Student: The target is the N-terminal Rossmann domain of Bacillus anthracis ketol-acid reductoisomerase 2: MKTYYEQDANVGLLQGKTVAVIGYGSQGHAQAQNLRDSGVEVVVGVRPGKSFEVAKADGFEVMSVSEAVRTAQVVQMLLPDEQQAHVYKAEVEENLREGQMLLFSHGFNIHFGQINPPSYVDVAMVAPKSPGHLVRRVFQEGNGVPALVAVHQDATGTALHVALAYAKGVGCTRAGVIET

The starting design is a 93-residue minibinder: GATEEEKDIMAQVLKAMANKPELAEIGIALLILVKERAAKSFLINLKYFIEYLEESPDDYKDELKELKKQGAKLEKVLKKNRKEAAANGEEDN

Folding the sequences together gives this model.
Amino acid sequence: MKTYYEQDANVGLLQGKTVAVIGYGSQGHAQAQNLRDSGVEVVVGVRPGKSFEVAKADGFEVMSVSEAVRTAQVVQMLLPDEQQAHVYKAEVEENLREGQMLLFSHGFNIHFGQINPPSYVDVAMVAPKSPGHLVRRVFQEGNGVPALVAVHQDATGTALHVALAYAKGVGCTRAGVIET
Amino acid sequence: GATEEEKDIMAQVLKAMANKPELAEIGIALLILVKERAAKSFLINLKYFIEYLEESPDDYKDELKELKKQGAKLEKVLKKNRKEAAANGEEDN
């Protein structure tokens, strides 16, 4: 079991790339804001409604899920578990292109076969292990909450490095990112 | 890593959290940091965990009292151990 810290990750791997945060609940709010504060280009992919207005009020470029997937190199799925498979099939799968990374904060949908990403994308998990409020607050104070990382599919040969760059952007390498 | 004294304090925090099942879920970060023997990050995350619980203080009165006690104890021990490390020419962890 390997643990990664600040010196093990390079947020610069995300420079010039767009990260899509799909969903703007407690984790989406925290991860998107932490990434933006780390200098990462972030778009928010949500359907019209309250989350759309809140993300827009927070100053993000907000668009449909389909548009966000087309725009981004890294796509973090932060929808409730019961919605993830439906939204994936309706708006994500057909918009994936070779070399993108699809991220999850938990492996439920991957483990139960409800989401089967194409072989040409990276698939990984970056899972901060605190409520979103704490993920945000601890980051703002210059610290981080710990996270889990796992590579499920490595189409590019760089999946772990990109996932660690994401985790650093969220601040988790400040506390430790545990490979599982 | 953490000294034996630091580990003992962190274990008392986890024991206090076990009184309420929902605290184990909210405070999973603290469990991870015990396993990683990361006492400094543990103290930092504990302080914010306490602030989070203070939003509902009547629900966690006994737990908050114990968490604050152990947090203060850990802070003192970490300061003592840092002074000893500096005196021995070791890096500050």

How does it sit?

Tutor: All structures and binding effects here are computed, not measured. On the binder's second helix, Ile26, Ile28, Ala29, Ile32 and Leu33 cover the target's Lys129, Pro131 and Pro146, while Glu36 hydrogen-bonds to target Thr3. On the third, Ile44 and Asn45 meet the target's Asn143 and Gly144, Tyr48 and Tyr52 lie along a target helix, and Glu51 forms a salt bridge with target Arg137.

Student: Will the target be bound less tightly after mutating Ile32 to Trp and Leu33 to Glu?

Tutor: Yes, far less tightly, by prediction. Both original side chains rest against target Pro146, and the mutant has no reliable placement. Added bulk and charge may suit that nonpolar ring poorly.

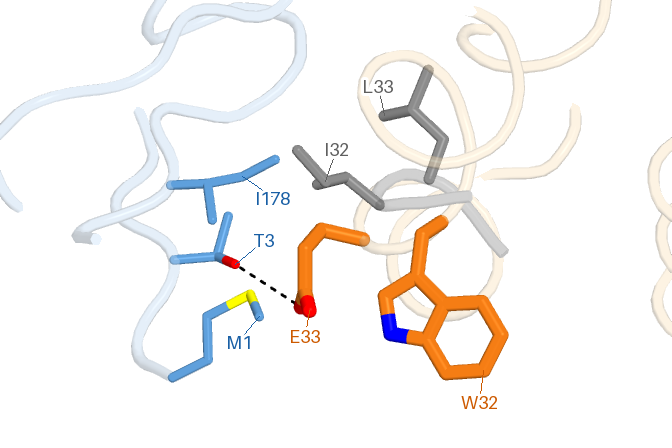
Ile32 to Trp and Leu33 to Glu near target Met1, Thr3 and Ile178, parent overlaid on the new pose, with old side chains gray, new ones orange and target residues blue. In every panel, a dashed line is a polar contact in that particular model; the text counts only contacts that most of the models share.

Student: Do Leu33 to Glu, Glu36 to Asn, Tyr48 to Leu and Tyr52 to Phe give the target a stronger partner than the parent?

Tutor: No, a much weaker predicted partner. Contacts from both helices, including those with target Pro146 and Val138, are altered together, and no trustworthy pose emerges to separate the effects.

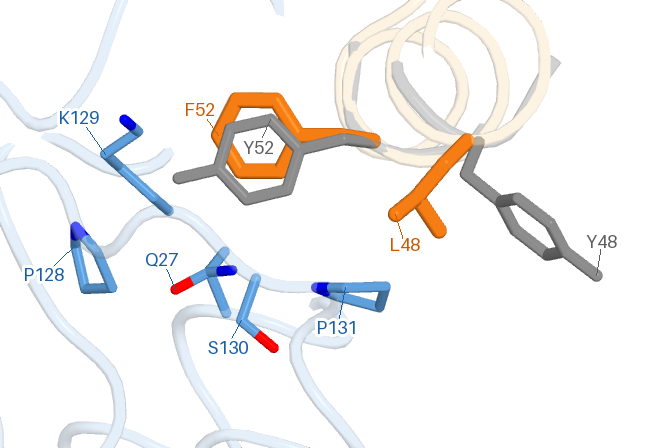
Tyr48 to Leu and Tyr52 to Phe, parent overlaid on the new pose, near target Gln27, Lys129 and Pro131.

Student: Rate Ala11 to Gln, Glu36 to Ile and Phe49 to Tyr as changes to binding.

Tutor: Highly beneficial, the predictions say, and this becomes the parent. Ile36 trades the hydrogen bond with target Thr3 for nonpolar contact with Thr3 and Ile178. Phe49 has no steady contact, whereas Tyr49 hydrogen-bonds to target Ser130 and leans on Leu134. Either could explain the gain; position 11 stays off the interface. Binder Tyr48 also gains a hydrogen bond to target Glu141, while Ala29 loses its backbone bond to target Lys129.

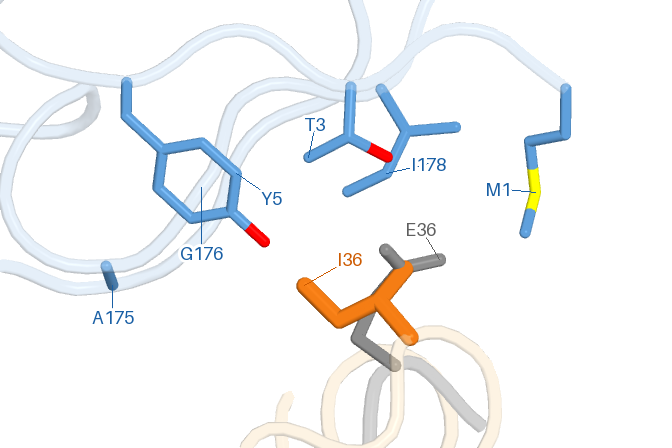
Glu36 to Ile beside target Thr3, Tyr5 and Ile178.

Student: Would you expect mutating Ile26, Ile28 and Tyr52 all to Glu to destabilise the complex?

Tutor: Yes, severe destabilisation is expected, with no dependable pose. In the parent, Ile26 and Tyr52 touch target Pro131 and Ile28 touches target Lys129. So much added negative charge may be hard to bury.

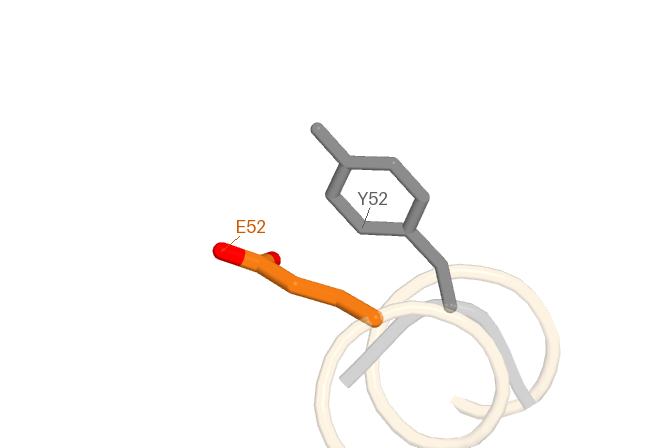
Tyr52 to Glu, parent overlaid on the new pose, with no target residue close enough to draw.

Student: Is the target held less tightly after Ala2 to Leu, Leu33 to Phe and Tyr52 to Phe?

Tutor: Yes, much less tightly in the model. Position 2 has no steady contact and both phenylalanines keep their predecessors' partners, so local contacts don't explain it. Losses appear elsewhere: Ile32 leaves target Lys129, Ile36 leaves target Ile178, and Asn45 loses its hydrogen bond to the target's Gly144 backbone.

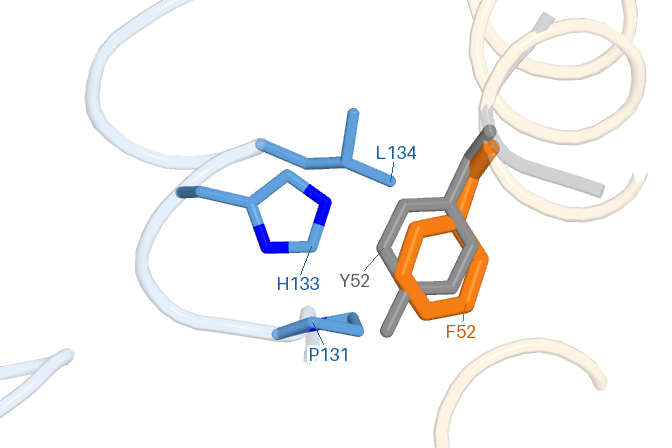
Tyr52 to Phe beside target Pro131, His133 and Leu134.

Student: Do Ile32 to Val, Lys35 to Ile, Ile36 to Glu and Asn45 to Gln make a stronger partner?

Tutor: No, a far weaker one is predicted, its position uncertain. The parent's Ile32 and Ile36 both reach target Ile178; shortening one and charging the other plausibly undermines that hydrophobic cluster.

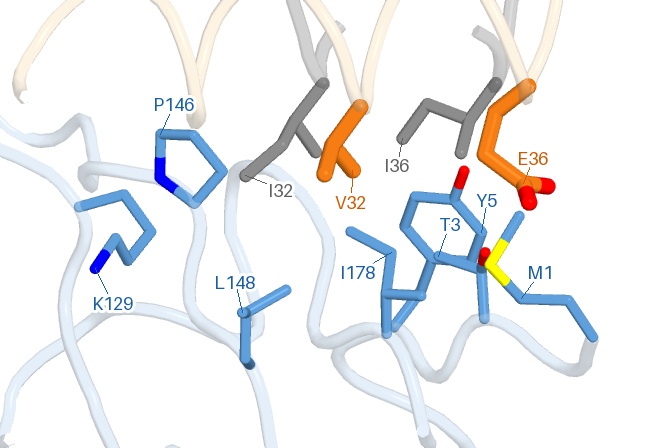
Ile32 to Val and Ile36 to Glu near target Thr3, Pro146 and Ile178.

Student: How do you rate Ala29 to Gln, Ile44 to Lys and Tyr48 to Leu?

Tutor: Very harmful to predicted binding, leaving no convincing pose. Leucine cannot reproduce Tyr48's hydrogen bond to target Glu141, and glutamine may crowd Ala29's spot against target Lys129 and Pro146.

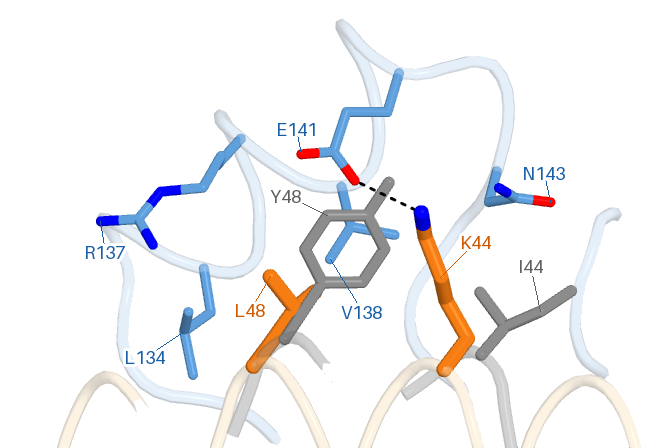
Ile44 to Lys and Tyr48 to Leu near target Val138, Glu141 and Asn143.

Student: Would Ile32 to Lys, Ile36 to Asn, Ile44 to Lys and Tyr48 to Leu destabilise the complex?

Tutor: Yes, greatly, and the modelled binder finds no definite seat. Isoleucines touching target Pro146, Ile178 and Asn143 become polar or charged, probably sacrificing hydrophobic contact.

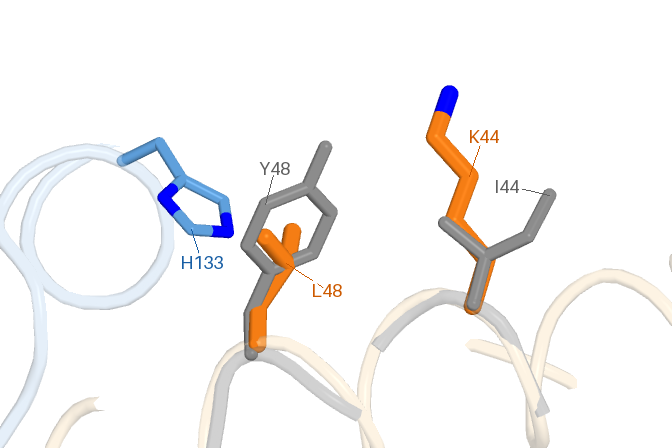
Ile44 to Lys and Tyr48 to Leu, parent overlaid on the new pose, near target His133.

Student: Will binding loosen with Ala29 to Gln, Ile32 to Ala, Ile44 to Lys and Tyr52 to Phe?

Tutor: Yes, it is predicted to loosen sharply, and the new contacts are unclear. Alanine probably cannot span target Lys129, Pro146 and Ile178 as Ile32 does, though this step isolates no mutation.

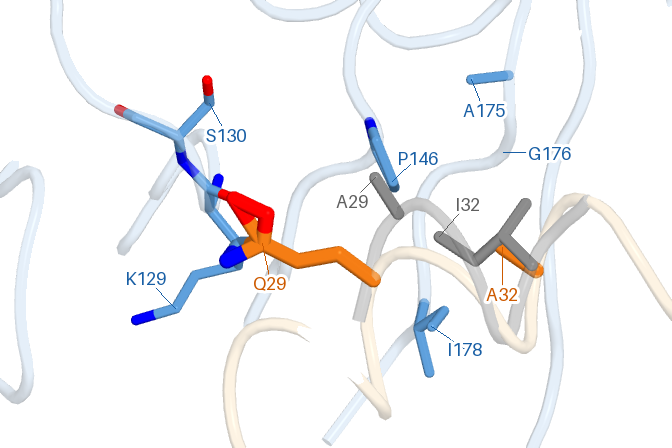
Ala29 to Gln and Ile32 to Ala, parent overlaid on the new pose, near target Lys129, Pro146 and Ile178.

Student: Does the target get a stronger partner from Asp8 to Glu, Ile26 to Phe and Ala29 to Ser?

Tutor: No, probably a weaker one, as computed. Position 8 stays off the interface, Phe26 adds contact with target Leu134, and Ser29 exchanges target Pro146 for a hydrogen bond to the Lys129 backbone. Losses may outweigh these gains: Ile28 leaves target Lys129, Ile32 leaves target Pro146, and Tyr49 no longer bonds to target Ser130.

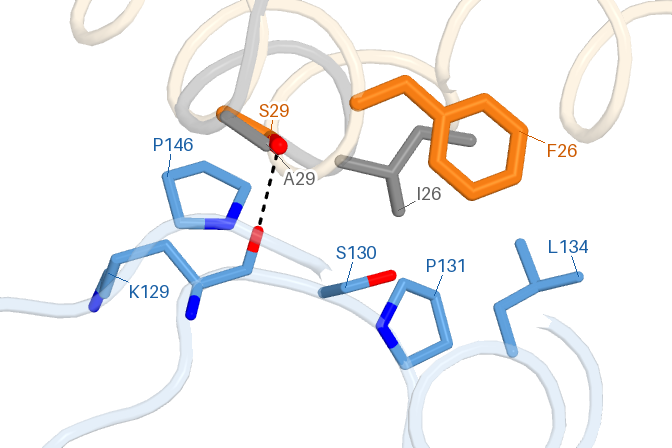
Ile26 to Phe and Ala29 to Ser near target Lys129, Pro131 and Leu134.

Student: Rate Ile26 to Glu, Ala29 to Gly, Asn45 to Leu and Tyr52 to Asp.

Tutor: Beneficial, by prediction, and all four carry forward. Gly29 restores the backbone hydrogen bond to target Lys129, perhaps by allowing a closer approach. Asp52 swaps tyrosine's broad contact for a hydrogen bond to target His133. Glu26 still touches target Pro131, while Leu45 gives up the bond to target Gly144 and only grazes the surface. The credit can't be divided.

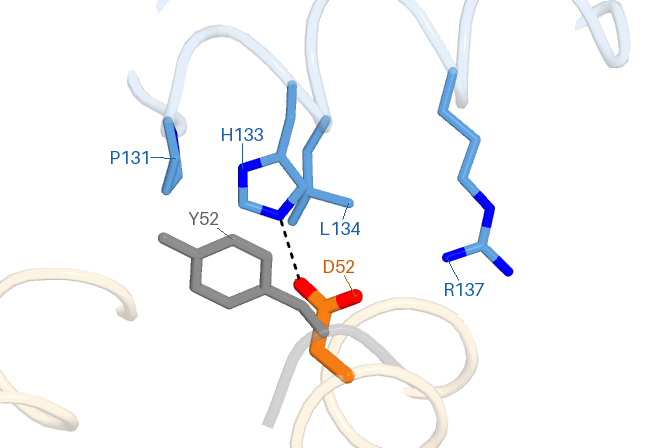
Tyr52 to Asp beside target Pro131, His133, Leu134 and Arg137.

Student: Would you expect Gly29 to Tyr and Tyr49 to Leu to destabilise the complex?

Tutor: Yes, a large loss of stability is expected, with no credible pose. A ring may not fit where Gly29 meets target Lys129, and leucine lacks Tyr49's hydroxyl for bonding to target Ser130.

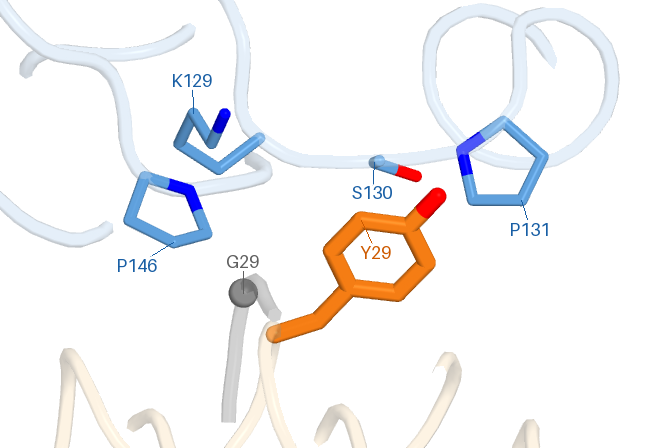
Gly29 to Tyr near target Lys129, Ser130, Pro131 and Pro146.

Student: Will the target be bound less tightly after Ser41 to Met and Tyr48 to Ile?

Tutor: Yes, far less tightly in the prediction, which leaves the pose unresolved. Ser41 merely brushes target Arg174 and Ala175, whereas Tyr48 lies across target Leu134, Arg137, Val138 and Glu141. Losing that ring seems the likelier cause.

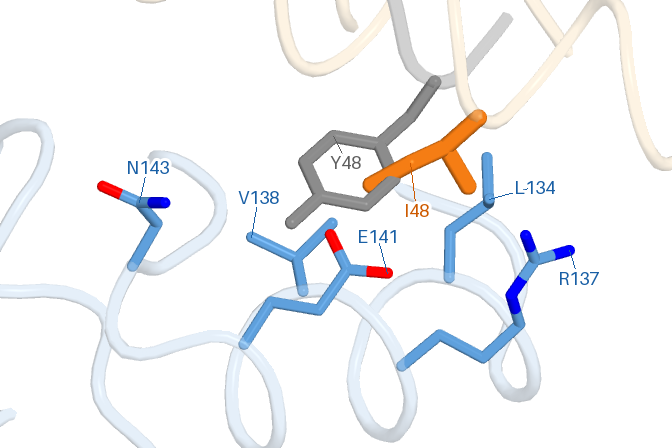
Tyr48 to Ile beside target Leu134, Arg137, Val138 and Glu141.

Student: Do Leu45 to Thr, Tyr48 to Met and Asn93 to Phe yield a stronger partner?

Tutor: No, a much weaker one is expected, without a clear placement. In the parent, Leu45 touches lightly and Asn93 has no steady contact, so suspicion again falls on losing Tyr48 and its bond to target Glu141.

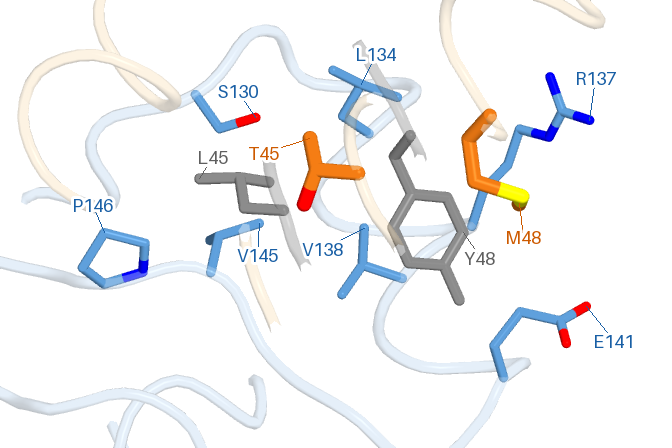
Leu45 to Thr and Tyr48 to Met near target Val138, Glu141 and Pro146.

Student: How would you rate Glu26 to Ile, Lys35 to Ile and Leu45 to Tyr?

Tutor: Very harmful to modelled binding. Ile26 adds contact with target Leu134, and position 35 stops brushing target Met1. Tyr45 hydrogen-bonds to the target's Lys129 backbone, but Gly29 loses its own bond there, and Tyr49 leaves target Ser130 and Leu134. The larger ring may displace its neighbours.

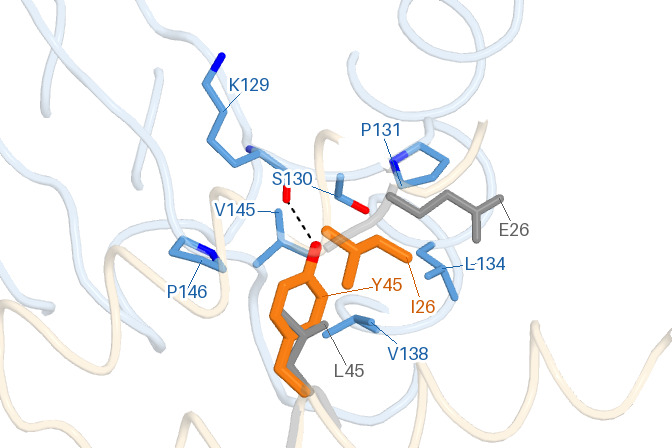
Glu26 to Ile and Leu45 to Tyr near target Lys129, Pro131 and Pro146.

Student: Would Arg37 to Gly and Gln70 to His destabilise the complex?

Tutor: No, it is predicted to be slightly stabilised, and this becomes the parent. Neither position steadily touches the target before or after, so the effect is presumably indirect. Binder Glu25 settles against target Lys129 and Ser130, and Leu45 against target Pro146, although Gly29's backbone bond disappears.

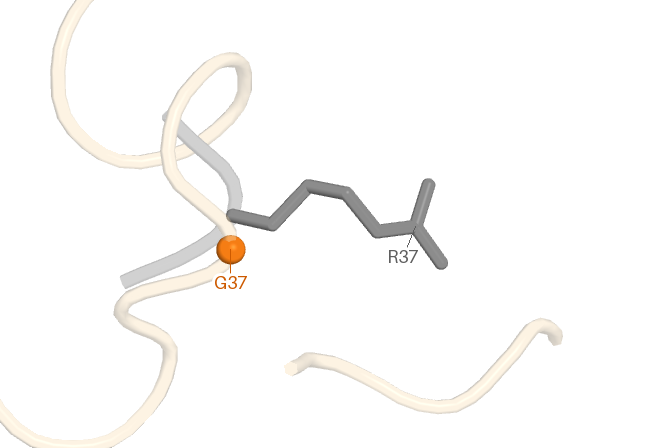
Arg37 to Gly, with no target residue close enough to draw.

Student: Is the target held less tightly after Glu26 to Val, Ile36 to Leu and Asp52 to Ser?

Tutor: Yes, far less tightly, as computed. Val26 still meets target Pro131, but Leu36 loses target Tyr5, and Ser52 lacks aspartate's hydrogen bond to target His133. Tyr48's bond to target Glu141 also goes, and a new salt bridge from Glu55 to target Arg137 apparently cannot compensate.

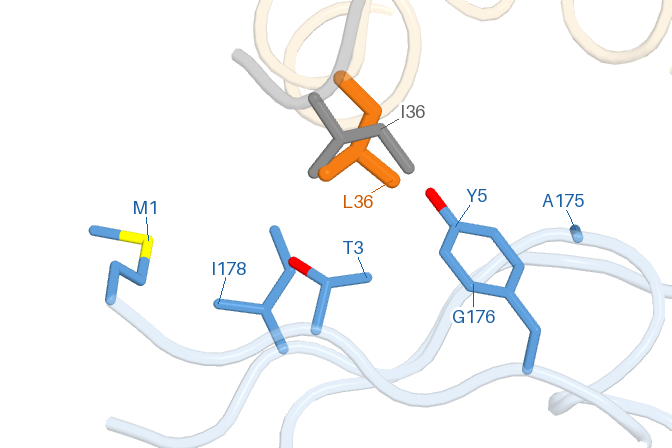
Ile36 to Leu beside target Thr3, Tyr5 and Ile178.

Student: Which design is best overall?

Tutor: The parent from the Arg37 to Gly and Gln70 to His step: GATEEEKDIMQQVLKAMANKPELAEEGIGLLILVKIGAAKSFLILLKYYIEDLEESPDDYKDELKELKKHGAKLEKVLKKNRKEAAANGEEDN

It is predicted to bind far better than the start, with moderate confidence in its interface. It also retains Gln11, Glu26, Gly29, Ile36, Leu45, Tyr49 and Asp52.

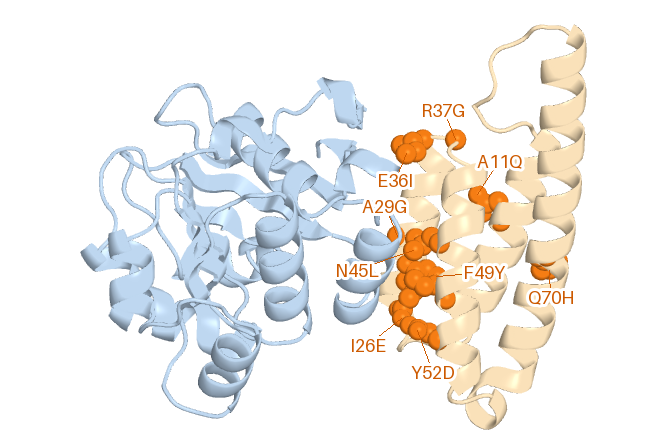
The final complex, target pale blue and binder pale orange, with side chains that differ from the start as orange spheres.

Student: What does this target want from a binder?

Tutor: Mutations come in groups here, so individual preferences are inferences. On the binder's second helix, the predictions favor aliphatic Ile28, Ile32, Leu33 and Ile36 over the target surface around Lys129, Pro146 and Ile178, with a tiny residue at 29. Position 26 accepts isoleucine or glutamate.

On the third helix, they favor tyrosines that both cover surface and hydrogen-bond: Tyr48 to target Glu141, and Tyr49 to target Ser130. Ile44 and Leu45 rest on the target's loop, while acidic Glu51 and Asp52 pair with target Arg137 and His133.

They disfavor charge at binder positions 28, 32, 33, 36 and 44, bulk at 29, an aromatic ring at 33 or 45, and replacing Tyr48. A new hydrogen bond seems to offer little when established contacts are lost along with it.